# Mutating a nanobody against a bacterial DUF4440 domain-containing protein

The target is a bacterial DUF4440 domain-containing protein: MTRVTVAALSLVLGTALLAHAQESGLESTIARFAASWNRGDAGTIASFVASAGVSLELDDGPAGPLGSRQAAAALRRMFEGHETVSVRPGTVRIVGGAPQRAYGQLDWRVRARGTTVTERRTVFIALVREPAGWRITHIRLLR

The starting nanobody, numbered sequentially rather than by an antibody scheme, is: QVQLVESGGGLVQPGRSLRLSCAASGYIDEIMVMAWYRQAPGKQRELVASIFGDWNTNYADSVKGRFTISRDNGKNTVYLQMNSLKPEDTAVYYCNVDGKDYWGQGTQVTVSS

All structures and outcomes here are computed, with binding judged by a score of the predicted interface rather than by experiment.

## Step 1: D54N

D54N, in the binder's CDR2, is superior to the starting design by the score and becomes the current lead. Neither side chain keeps a steady contact with the target, although binder Y37 gains packing and a backbone hydrogen bond with target G96. The mutation removes a negative charge with little change of shape, but no direct contact explains the benefit.

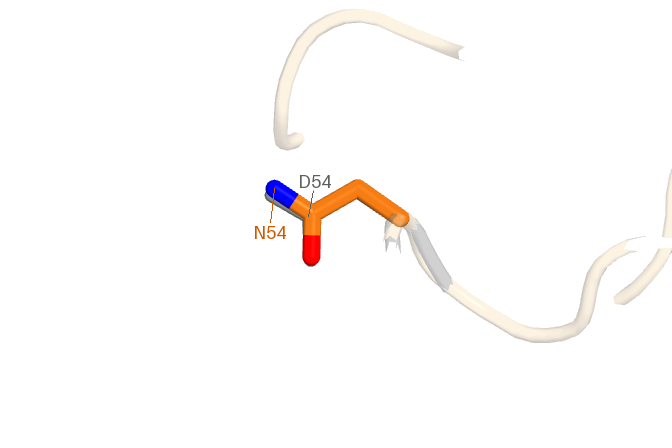
D54N, with the old binder overlaid on the new pose, the old side chain gray and the new one orange; target residues, blue in close-ups, are too distant to appear. These views use one predicted model apiece and draw its polar contacts as dashes; the description keeps to bonds found in a majority of the models.

## Step 2: V33Q

V33Q, in CDR1, makes the modelled interaction much weaker. The valine sits against target R93, V95 and Y103, whereas the glutamine variant cannot be placed reliably. A longer, polar side chain probably suits the nonpolar surface of V95 and Y103 poorly.

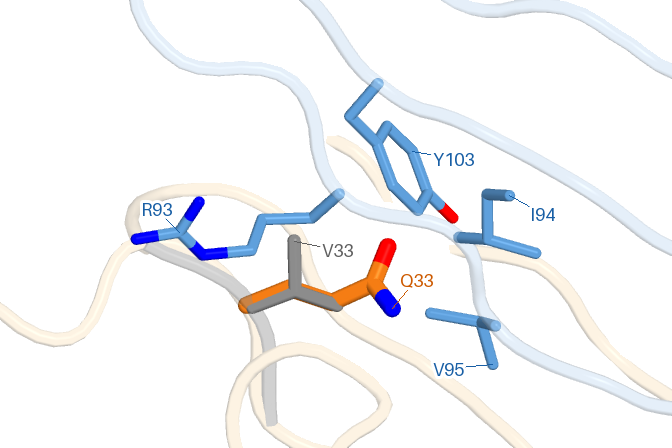
V33Q overlaid on the lead's pose, with target R93, V95 and Y103.

## Step 3: G99Y

G99Y, in CDR3, is far inferior by the score. The glycine only grazes target I94, and with tyrosine no dependable binding arrangement emerges. There may be no room for a ring, or the loop may need glycine's backbone flexibility.

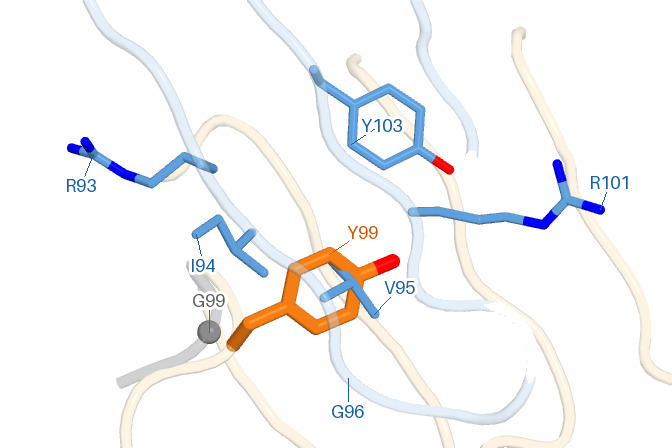
G99Y overlaid on the lead's pose, near target R93, I94 and V95.

## Step 4: M32F

With M32F, in CDR1, the modelled interaction gets weaker. Methionine lightly brushes target T91, R93 and Q105, while phenylalanine settles against Q105 alone. Binder Y37 also loses its packing on target G96, and its hydrogen bond shifts to the backbone of target V95. The rigid ring may nudge the binder out of its preferred position.

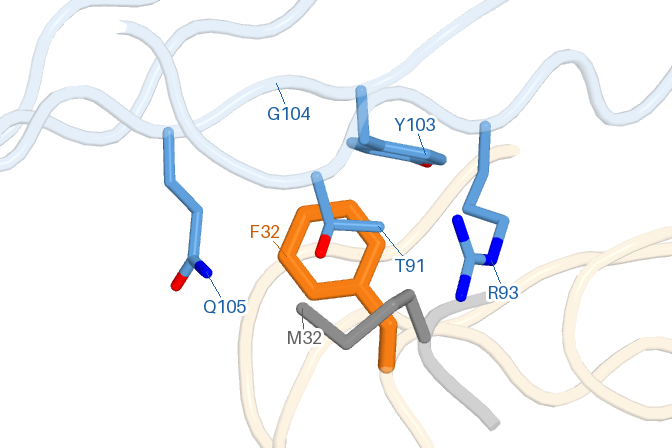
M32F beside target T91, R93 and Q105.

## Step 5: D98M

D98M, in CDR3, greatly weakens the modelled interaction. The aspartate lies against target R93 and forms a salt bridge with it. Neutral methionine cannot supply that charge pairing, which may be why the binder's placement becomes uncertain.

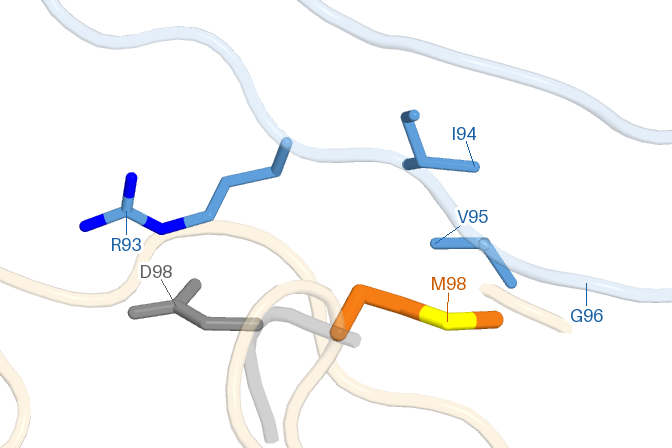
D98M overlaid on the lead's pose, near target R93, I94 and V95.

## Step 6: F52I

By the score, F52I in CDR2 is far inferior to the current lead. Phenylalanine rests against target Y103, Q105 and F124, and the isoleucine variant yields no trustworthy complex. Hydrophobicity alone seems insufficient: this aromatic patch probably calls for a broad, flat ring.

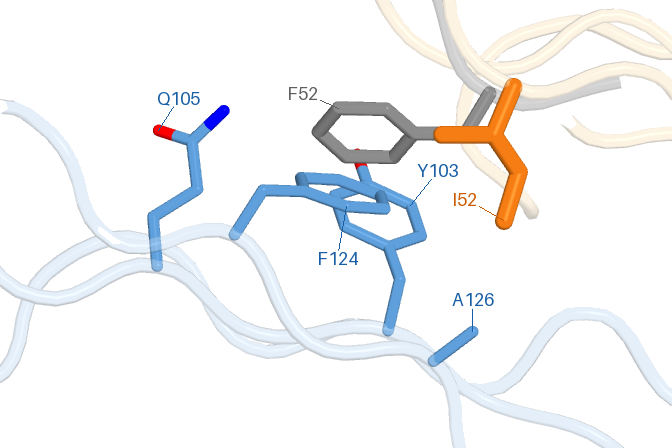
F52I with target Y103, Q105 and F124.

## Step 7: M32H

M32H makes the modelled interaction much weaker. Methionine's light contacts with target T91, R93 and Q105 give way to an unresolved binding mode. Like phenylalanine, histidine puts a ring in place of a flexible CDR1 side chain, and its polarity may add to the cost.

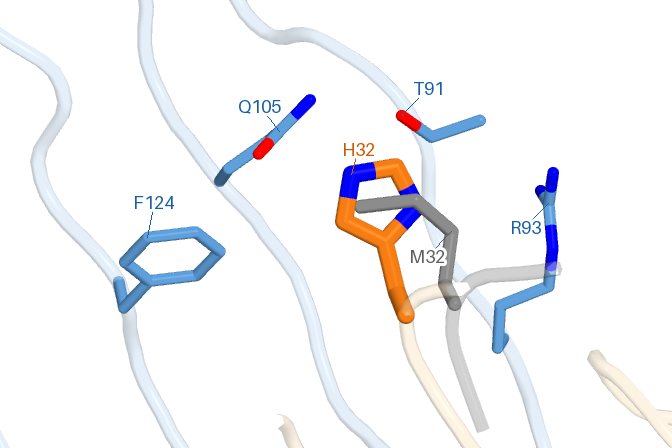
M32H near target T91, R93 and Q105.

## Step 8: N58R

N58R, in CDR2, proves far inferior by the score. The asparagine hydrogen-bonds to target R101 and Y103 and leans on R101, but the variant finds no convincing position. Arginine probably disrupts those bonds while bringing a positive charge next to another.

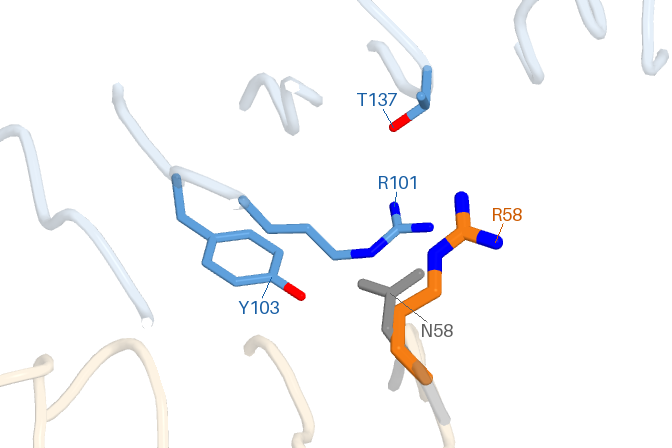
N58R with target R101, Y103 and T137.

## Step 9: D98S

The modelled interaction gets much weaker with D98S. The CDR3 salt bridge to target R93 is no longer possible, and the predicted complex is unreliable. Small, polar serine fares like large, nonpolar methionine, which suggests that the negative charge is what matters.

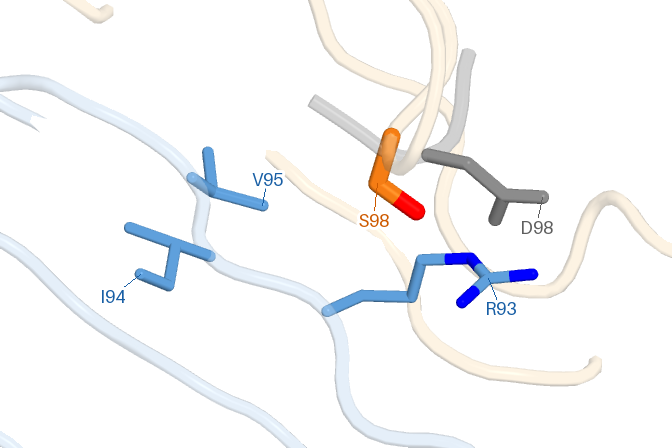
D98S overlaid on the lead's pose, beside target R93, I94 and V95.

## Step 10: A35W

A35W, in CDR1, is far inferior by the score. Alanine makes only glancing contact with target V95, and tryptophan leaves the binder without a well-defined placement. A faint contact need not mean spare room, and this large ring probably does not fit.

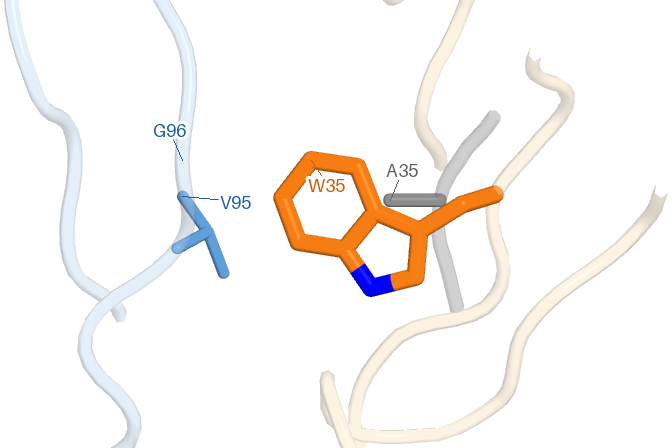
A35W near target V95 and G96.

## Step 11: W55E

W55E, in CDR2, sharply weakens the modelled interaction. Tryptophan covers target F124, R140 and L142, while the glutamate variant cannot be positioned with confidence. An acid could in principle pair with R140, but that possibility apparently does not replace the ring's broad packing.

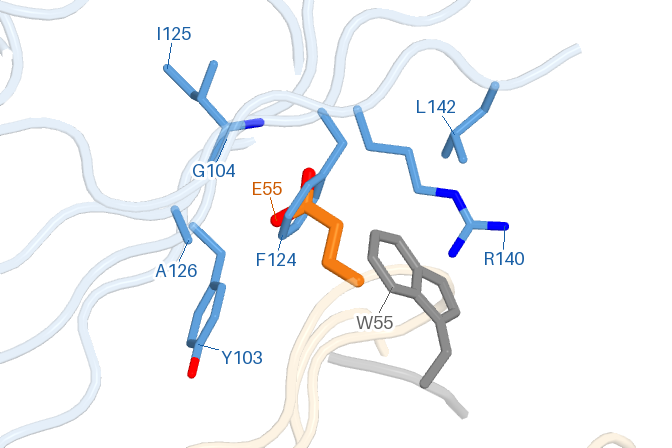
W55E overlaid on the lead's pose, with target F124, R140 and L142.

## Step 12: W55A

W55A is also far inferior by the score. A methyl group replaces the ring that meets target F124, R140 and L142, and no reliable arrangement remains. Since alanine adds no charge, the missing aromatic surface is the likeliest explanation for both results at this position.

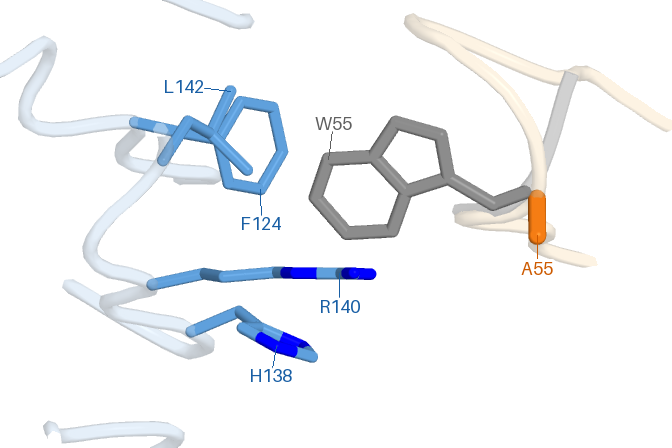
W55A overlaid on the lead's pose, with target F124, H138, R140 and L142.

## Step 13: M32R

M32R leaves the modelled interaction much weaker. Where methionine skims target T91, R93 and Q105, arginine gives no dependable complex, perhaps because R93 repels it. Together, the three substitutions suggest that this CDR1 position prefers a flexible, nonpolar side chain.

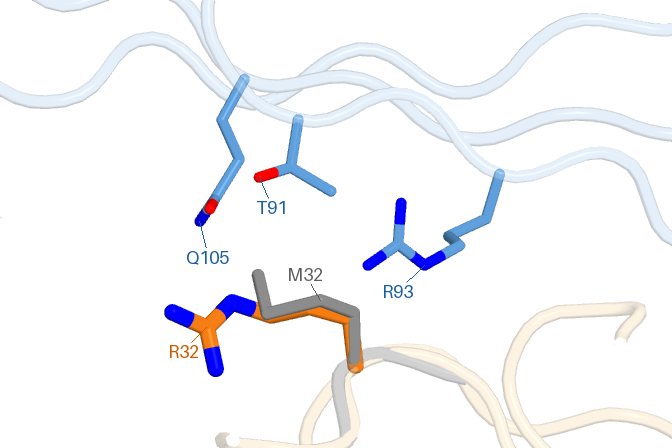
M32R overlaid on the lead's pose, near target T91, R93 and Q105.

## Step 14: F52Y

F52Y, in CDR2, makes the modelled interaction stronger and joins D54N in the current lead. Tyrosine preserves phenylalanine's contacts with target Y103, Q105 and F124 and adds a hydrogen bond to Q105. Unlike isoleucine, it keeps the ring, so the gain plausibly comes from the added hydroxyl.

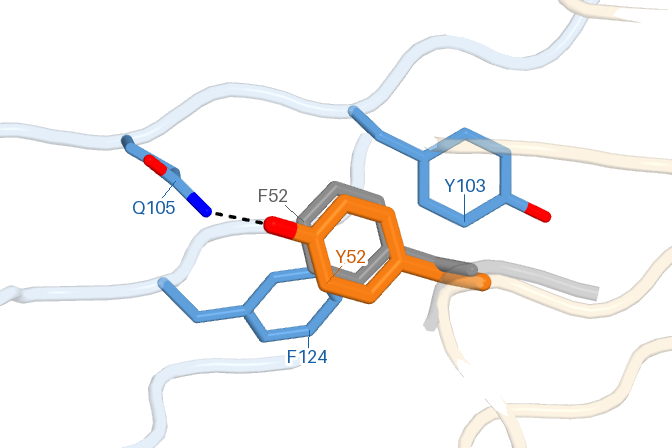
F52Y with target Y103, Q105 and F124.

## Step 15: A35L

A35L, in CDR1, is far inferior to the current lead by the score. Leucine presses on target V95, which alanine scarcely reaches, and binder D98 gains a backbone hydrogen bond with target R93. However, binder M32 and V33 lose their packing on target R93 and V95 respectively, and binder Y37 loses its hydrogen bond to target G96. As with tryptophan, extra bulk seems to disturb the surrounding fit.

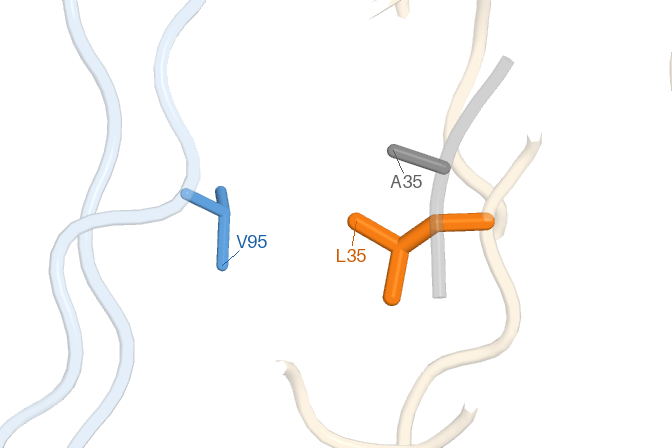
A35L beside target V95.

## Step 16: S50N

S50N, in CDR2, is superior by the score and is carried forward. Like serine, asparagine hydrogen-bonds to target Y103, but it also reaches target V95. Binder N58 gives up its own bond to Y103, a loss that the added packing appears to outweigh.

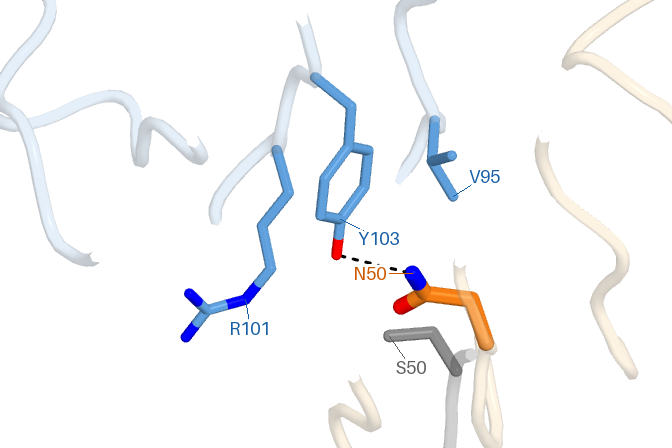
S50N with target V95, R101 and Y103.

## Step 17: N56L

With N56L, in CDR2, the modelled interaction gets stronger, and the mutation enters the current lead. Asparagine rests only on target F124, whereas leucine spans target Y103, F124 and H138. A nonpolar side chain of similar size probably complements these rings better than an amide does.

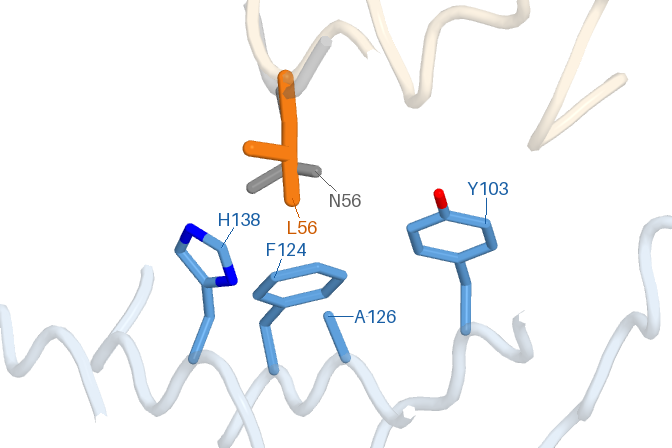
N56L among target Y103, F124 and H138.

## Step 18: D29P

D29P, in CDR1, is far inferior by the score and is not kept. Aspartate just reaches target R93, while proline makes no lasting target contact. Binder M32 comes away from target T91 and R93, and binder L47 from target V95, although binder N58 regains its hydrogen bond to target Y103. Proline may reshape the loop, and losing a negative charge near R93 could contribute.

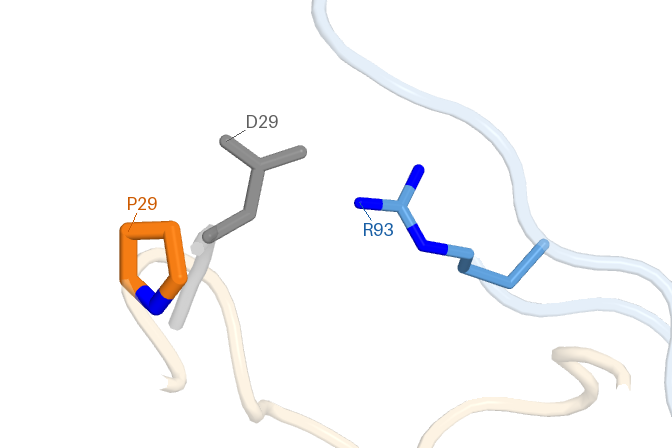
D29P near target R93.

## What this target wants from a binder

The best design combines S50N, F52Y, D54N and N56L: QVQLVESGGGLVQPGRSLRLSCAASGYIDEIMVMAWYRQAPGKQRELVANIYGNWLTNYADSVKGRFTISRDNGKNTVYLQMNSLKPEDTAVYYCNVDGKDYWGQGTQVTVSS

It is far superior to the starting nanobody by the score, and its interface is predicted with confidence.

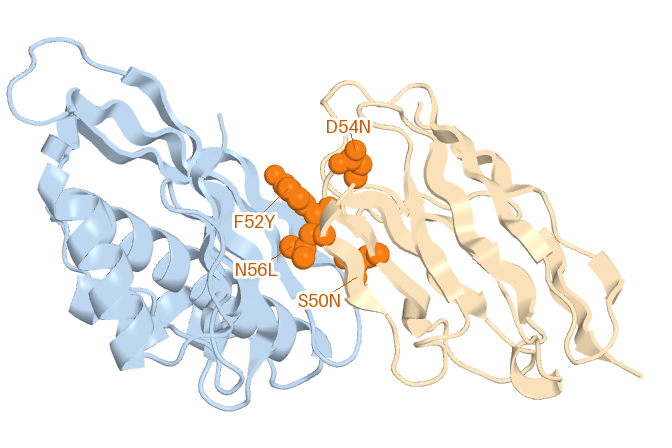
The final complex, with the target pale blue, the binder pale orange and the side chains that differ from the start as orange spheres.

The predictions favor aromatic and nonpolar side chains over the target strands bearing Y103, F124, H138 and R140. The binder's CDR2 supplies them through the broad ring of W55, the leucine at 56, and Y52, whose ring comes with a hydrogen bond to target Q105. Neutral amides suit binder positions 50 and 58, which hydrogen-bond to target Y103 and R101 respectively. Asparagine is also preferred to aspartate at 54, for reasons the contacts leave unclear.

Around target R93, the predictions favor an acid at binder position 98 and flexible methionine at 32. Compact, nonpolar binder V33 meets target V95 and Y103. The framework contributes too, with binder L47 against target V95 and G97, and binder Y37 bonded to the backbone of target G96.

The modelled outcomes argue against bulk at binder positions 35 and 99, a long polar side chain at 33, proline at 29, rings at 32, and arginine at 32 or 58, where the target already presents arginines. They also disfavor removing the rings at 52 and 55 or the charge at 98. The predicted gains come from modest changes in size that preserve most existing contacts.